Scientist: The target is a DUF3617 domain-containing protein from Hyphomicrobiales: MRTHLLLPLLLMMPIQAEALELTGRYGYAGEWAVTARLTEAEAAGSRRKRDFAGPVILKHLALCGPGEVAEKSGSLNLRRDGQRYAAMLTIGAESCAVTGTLAEDGVAFADCGRAGKIPLRLWLK

The starting design is an 85-residue minibinder: GQAIRLTAILEKGNRFESEPMTVPLRPEITVEAKLTNIDDSSQVLDVRHRFRLIDGEFRLLGAQASDAKTGKPVPLRVELEPLPN

The two are predicted to dock like this:
Amino acid sequence: MRTHLLLPLLLMMPIQAEALELTGRYGYAGEWAVTARLTEAEAAGSRRKRDFAGPVILKHLALCGPGEVAEKSGSLNLRRDGQRYAAMLTIGAESCAVTGTLAEDGVAFADCGRAGKIPLRLWLK
Amino acid sequence: GQAIRLTAILEKGNRFESEPMTVPLRPEITVEAKLTNIDDSSQVLDVRHRFRLIDGEFRLLGAQASDAKTGKPVPLRVELEPLPN
């Protein structure tokens, strides 16, 4: 005699944190190479606007001498809307707000408050 | 030396260019140039671009710019364009 146990079938959408790998350039001459590895902060948020956060590393392309700081690290919070983004770059005590297009040839300037507006380009790796 | 031109783009998309110039092939080079808006020659920037020559390649140290009439700092992205000699 077979026992029939009817279980409700739950349709569960897999929830995956998406990784976003970015490359970029920062500074008036693009002298800092930017790499960032972000993960999606709220996968169930707005489907058009998605939030990402993670570490960022800036490596200077020419500084290599004694007493020269050739690497900085910080964090990047980024809201993506298609090819457009709005982000906050934090390095030490400085926070810089930027909006732009995720494109290598994009034109964007990060507002770093007292440090002024500094060019920042970000694009997908 | 190497012939170069400096080019720049501002936040609103205005583009500026220098006259061609020749830089010496030294380990560390500073270029100071006037850049003129390609669409309005009355707008001029004073730009200083610094770079190093490492293993035959120009490596960017940084740049700064100011309005030539007011002296106020101007946010920009500047690039060094090598030219044929």

How does it sit?

Colleague: All structures and binding effects here are computed, not measured. Binder strands 6 and 7 form backbone hydrogen bonds, from L61 to target H60 and from V78 to target Y28. Binder E11 and R52 form salt bridges with target K117 and E68, respectively. Each round modifies the parent sequence, meaning the best design so far.

Scientist: Binder L61 also rests against target A62 and L63. How does L61K change affinity?

Colleague: It probably lowers it sharply. No reliable bound arrangement emerges, perhaps because this nonpolar patch accommodates a charge poorly.

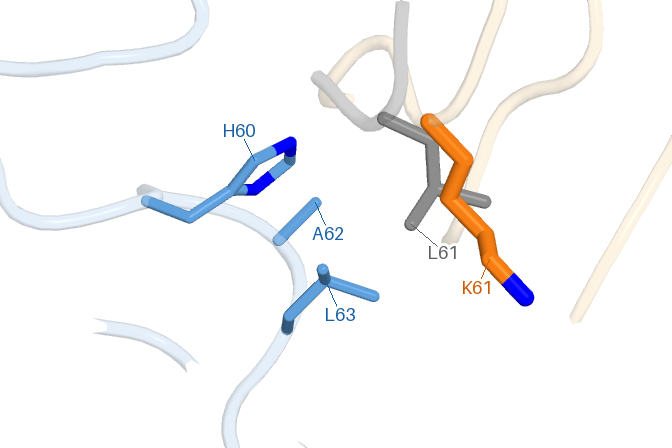
L61K beside target H60, A62 and L63, with the old side chain gray, the new one orange and target residues blue. The close-ups each come from a single predicted structure, whose polar contacts are dashed; the text goes by what most predictions agree on, which may be fewer bonds.

Scientist: True or false: L61Y, at the same spot, would cost some binding.

Colleague: True, predicted binding falls. Tyrosine only grazes target H60, A62 and L63, suggesting that its ring cannot settle where leucine does.

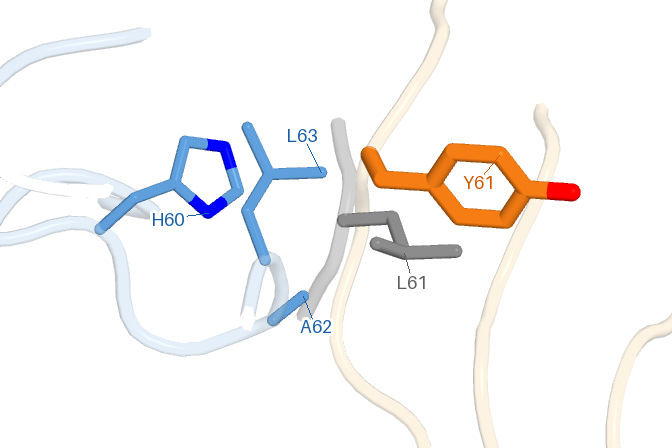
L61Y beside target H60, A62 and L63.

Scientist: Binder loop residue L76 leans on target Y28. Will the target be bound less tightly after L76T?

Colleague: No, about equally tightly in the prediction. Threonine still meets Y28, which may suffice, although binder V78 stops packing against target A29. The parent sequence stays.

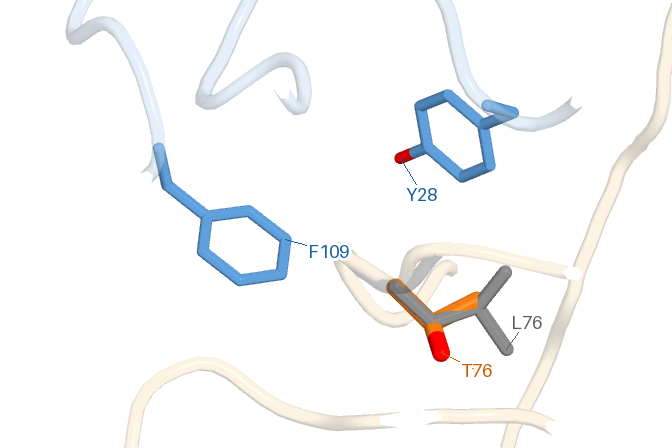
L76T near target Y28 and F109.

Scientist: Besides its salt bridge, binder R52 on strand 5 hydrogen-bonds to the target's A62 backbone, while binder loop residue P75 touches target F109 and K117. Where does R52I with P75I land?

Colleague: Far below the parent sequence in predicted binding, with no convincing docked structure. Removing arginine's polar contacts or proline's rigidity could be responsible, but the pair cannot be separated.

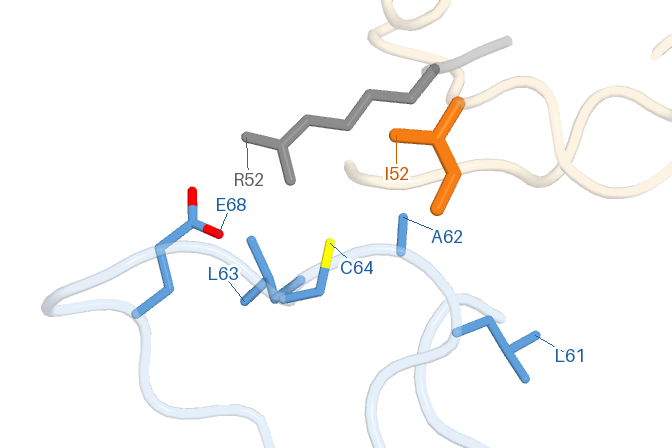
R52I laid onto the earlier design's pose, near target A62 and E68.

Scientist: On binder strand 6, R59 touches target A62, as binder L61 does. Does R59K with L61I give better affinity?

Colleague: No, poorer predicted affinity. Lysine keeps target A62, but isoleucine retains only target L63, losing A62 and the H60 hydrogen bond. Contacts shift elsewhere too. Branching near the backbone may fit badly, though either substitution could contribute.

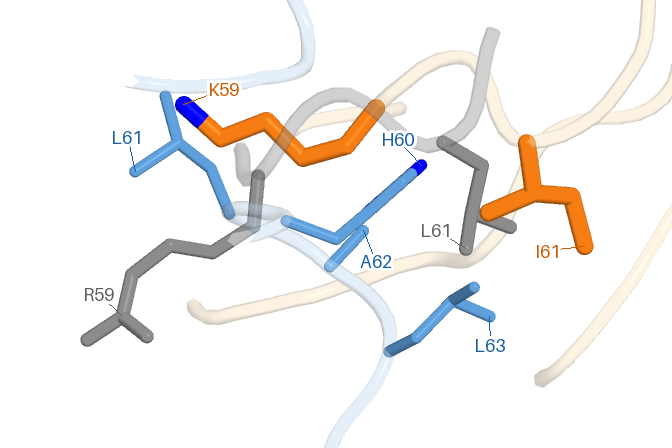
L61I and R59K beside target H60, L61, A62 and L63.

Scientist: Binder R77 on strand 7 hydrogen-bonds to the target's G106 backbone and lies against target P119 and R121. Can you tell me whether R77P damages the interface?

Colleague: Yes, binding likely suffers badly. The complex has no dependable arrangement. Proline lacks a backbone amide hydrogen and may distort the strand beside binder V78.

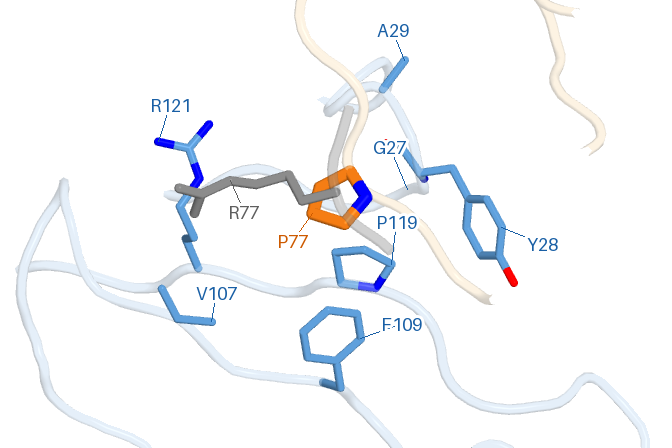
R77P laid onto the earlier design's pose, near target Y28, P119 and R121.

Scientist: How does replacing that same arginine with leucine, R77L, change affinity?

Colleague: It probably raises it. Leucine nestles against target A29, V107 and P119, plausibly suiting this nonpolar surface while removing repulsion from target R121. That apparently outweighs losing the hydrogen bond to target H60 and the packing of binder I9 and L76. R77L joins the parent sequence.

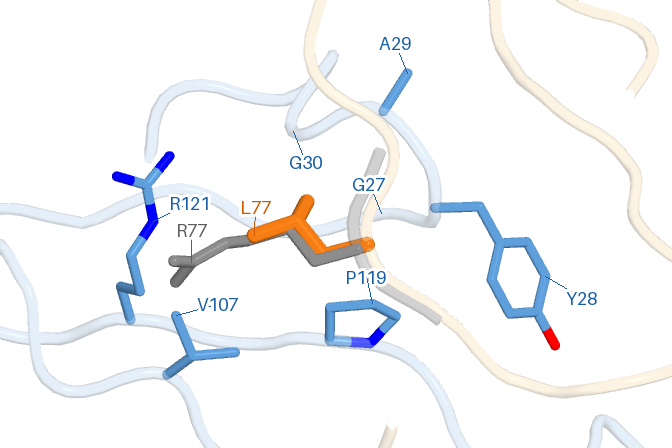
R77L among target A29, V107, P119 and R121.

Scientist: Binder I9 on strand 1 now just brushes target V107 and F109. True or false: I9W would cost some binding.

Colleague: True, modelled binding weakens. Tryptophan only skims F109, so its bulk seems to buy nothing. The bond to target H60 returns, leaving the decline unexplained by contacts.

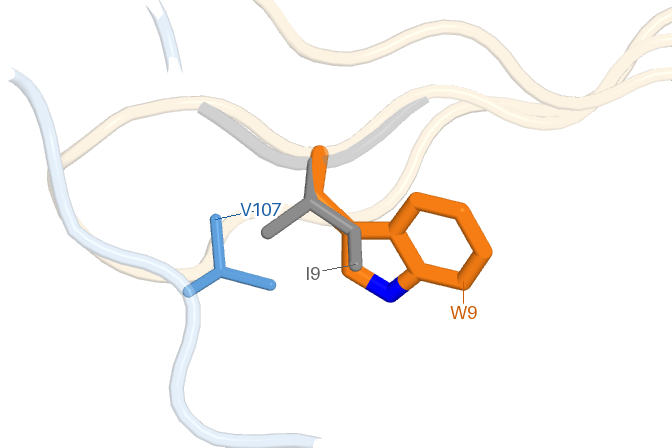
I9W near target V107.

Scientist: Binder L76 now has only glancing contact with target Y28, F109 and P119. Will the target be bound less tightly after L76K?

Colleague: Yes, it is predicted to be held far less tightly. Lysine's contacts are just as faint, and binder I54 gains packing against target A62. The contacts don't explain the loss, but a charge may be costly beside these nonpolar groups.

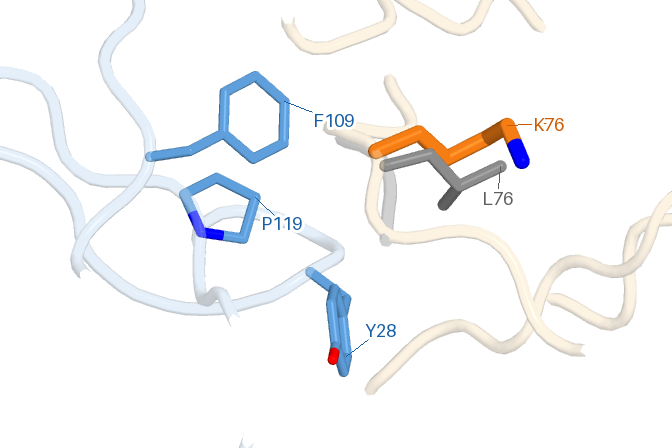
L76K near target Y28, F109 and P119.

Scientist: Binder P75 sits against target F109 and K117, while E79 on binder strand 7 scarcely reaches target R121. Where does P75K with E79Y land?

Colleague: Far below the parent sequence, by prediction, and without a trustworthy binding mode. Lysine might repel K117 or loosen the loop, and tyrosine removes a negative charge near R121. Neither effect is isolated.

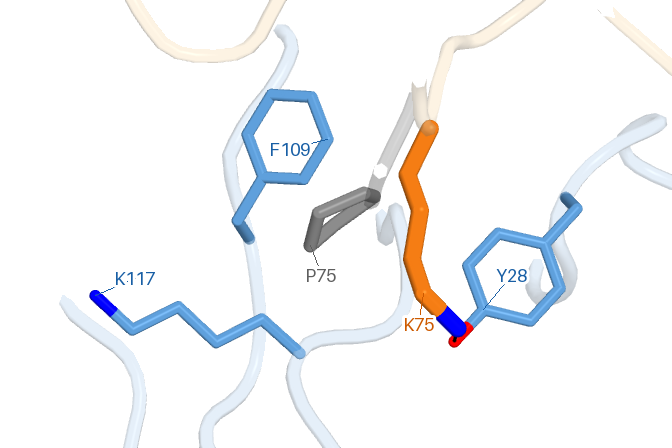
P75K near target Y28, F109 and K117.

Scientist: Back at binder L76, on the fringe of target Y28, F109 and P119, does L76E give better affinity?

Colleague: No, much poorer computed affinity. Glutamate remains peripheral, and binder L61 loses target A62 despite gains in packing elsewhere. Since lysine also fares badly, this position seems to disfavor either charge.

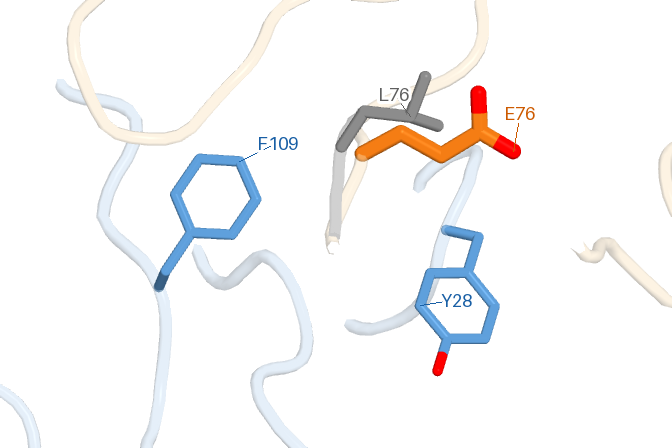
L76E near target Y28 and F109.

Scientist: Can you tell me whether L76G, removing that side chain altogether, damages the interface?

Colleague: No, binding likely holds. Glycine stays marginal, the bond to target H60 returns, and binder L60 and A63 gain contact with target E31 and A29, respectively. Leucine's bulk looks dispensable, but the parent sequence stays.

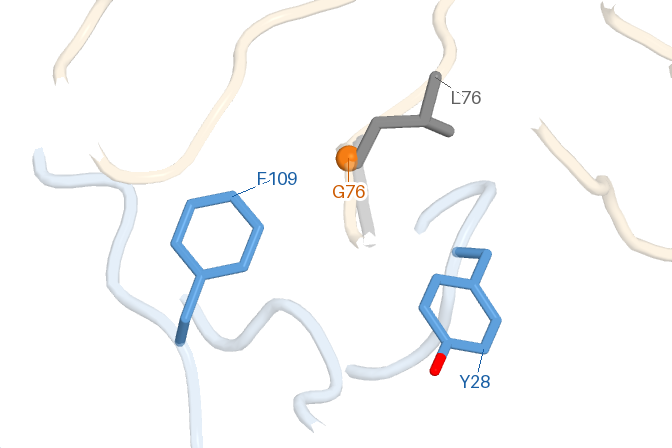
L76G near target Y28 and F109.

Scientist: And how does L76A, at that same lightly engaged position, change affinity?

Colleague: It probably raises it. Alanine hardly touches the target, but binder H49 meets target A29, binder L60 meets target E31, and binder L61 regains its bond to target H60. A methyl group may let neighboring strands settle without glycine's flexibility. L76A is carried forward.

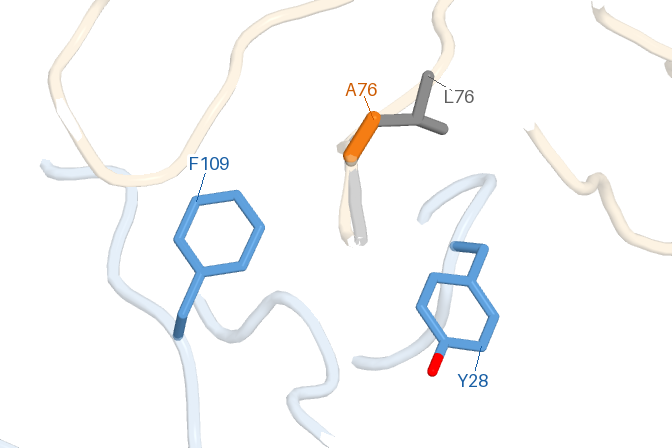
L76A near target Y28 and F109.

Scientist: Binder I54 on strand 5 grazes target A62 and C64, and binder L60 on strand 6 contacts target A29 and E31. True or false: I54Y with L60I would cost some binding.

Colleague: False, predicted binding is retained. Tyrosine finds no lasting contact, isoleucine keeps only E31, and some neighboring interactions disappear, so the contacts don't account for the tie. Neither substitution is kept.

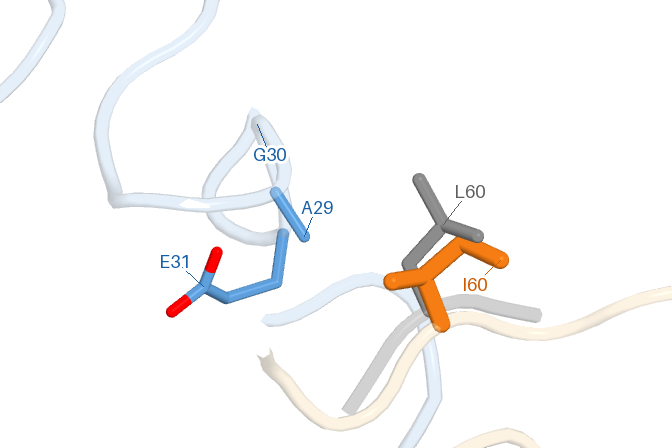
L60I beside target A29, G30 and E31.

Scientist: Binder L10 on strand 1 brushes target F109, and binder L60 still meets target A29 and E31. Will the target be bound less tightly after L10D with L60P?

Colleague: No, tighter binding is predicted. Aspartate remains at the edge of F109, while proline keeps A29 and E31 and adds target L61. Binder I54 gains target A62 as binder H49 loses A29. Proline's ring may fit this target loop, though the round cannot credit either substitution alone. Both enter the parent sequence.

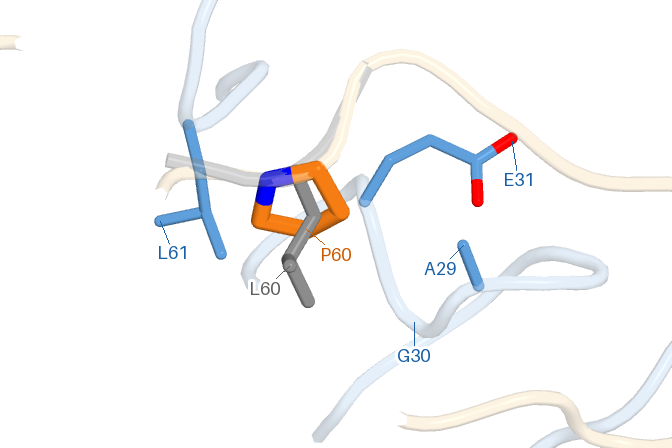
L60P beside target A29, G30, E31 and L61.

Scientist: Binder I54 now rests on target A62, while binder I9 skims target V107 and F109. Where does I9V with I54V land?

Colleague: On par with the parent sequence in predicted binding. Binder V9 only grazes F109, and V54 only grazes A62, suggesting that the extra reach of isoleucine matters little. Neither is adopted.

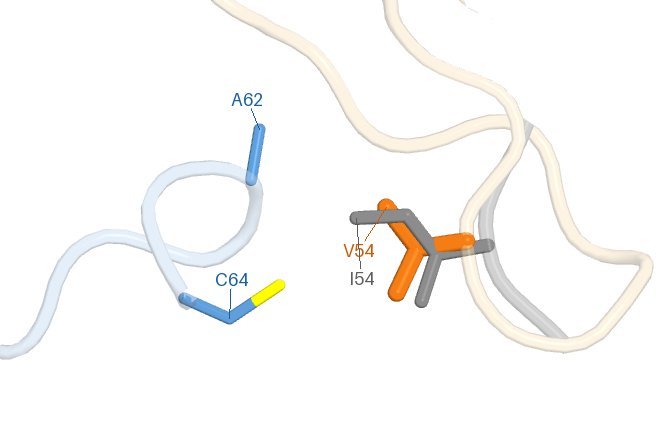
I54V near target A62 and C64.

Scientist: Does I9V alone, shortening that same peripheral side chain, give better affinity?

Colleague: No, about equal expected affinity. Valine again brushes target F109, and binder L77 picks up target R121 without evident benefit. The parent sequence is unchanged.

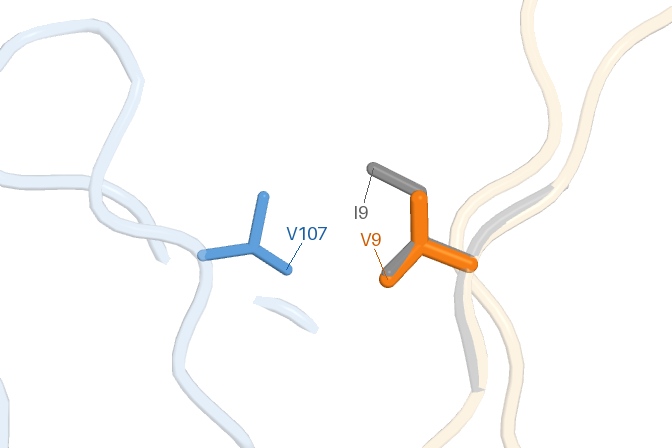
I9V near target V107.

Scientist: Which design comes out best overall?

Colleague: The one carrying L10D, L60P, L76A and R77L, which has a confidently modelled interface and far better predicted binding than the start: GQAIRLTAIDEKGNRFESEPMTVPLRPEITVEAKLTNIDDSSQVLDVRHRFRLIDGEFRPLGAQASDAKTGKPVPALVELEPLPN

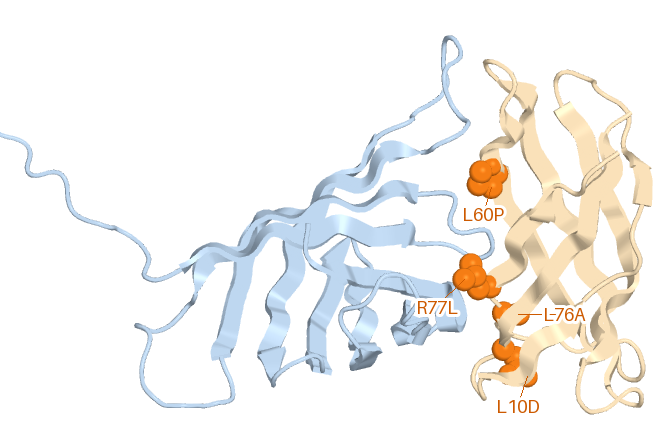
The final complex, with the target pale blue, the binder pale orange and side chains that differ from the start as orange spheres.

Scientist: What does this target want from a binder?

Colleague: The predictions favor backbone hydrogen bonds surrounded by compact nonpolar side chains. Binder L61 bonds to target H60 while covering target A62 and L63, and binder V78 pairs with the target's Y28 backbone. Leucine suits binder position 77, against target A29, V107 and P119, and alanine does best at 76. Binder P60, favored together with D10, joins binder A63 around target A29, while binder P75 covers target F109.

Polar contacts complete the site. Binder E11, R52 and E79 form salt bridges with target K117, E68 and R121, respectively, and binder R59 bonds to the target's L61 backbone, though none of these is varied alone.

On the binder, the predictions argue against lysine or tyrosine at 61, either charge at 76, proline at 77 and tryptophan at 9. They also disfavor the pairs R52I with P75I, R59K with L61I, and P75K with E79Y.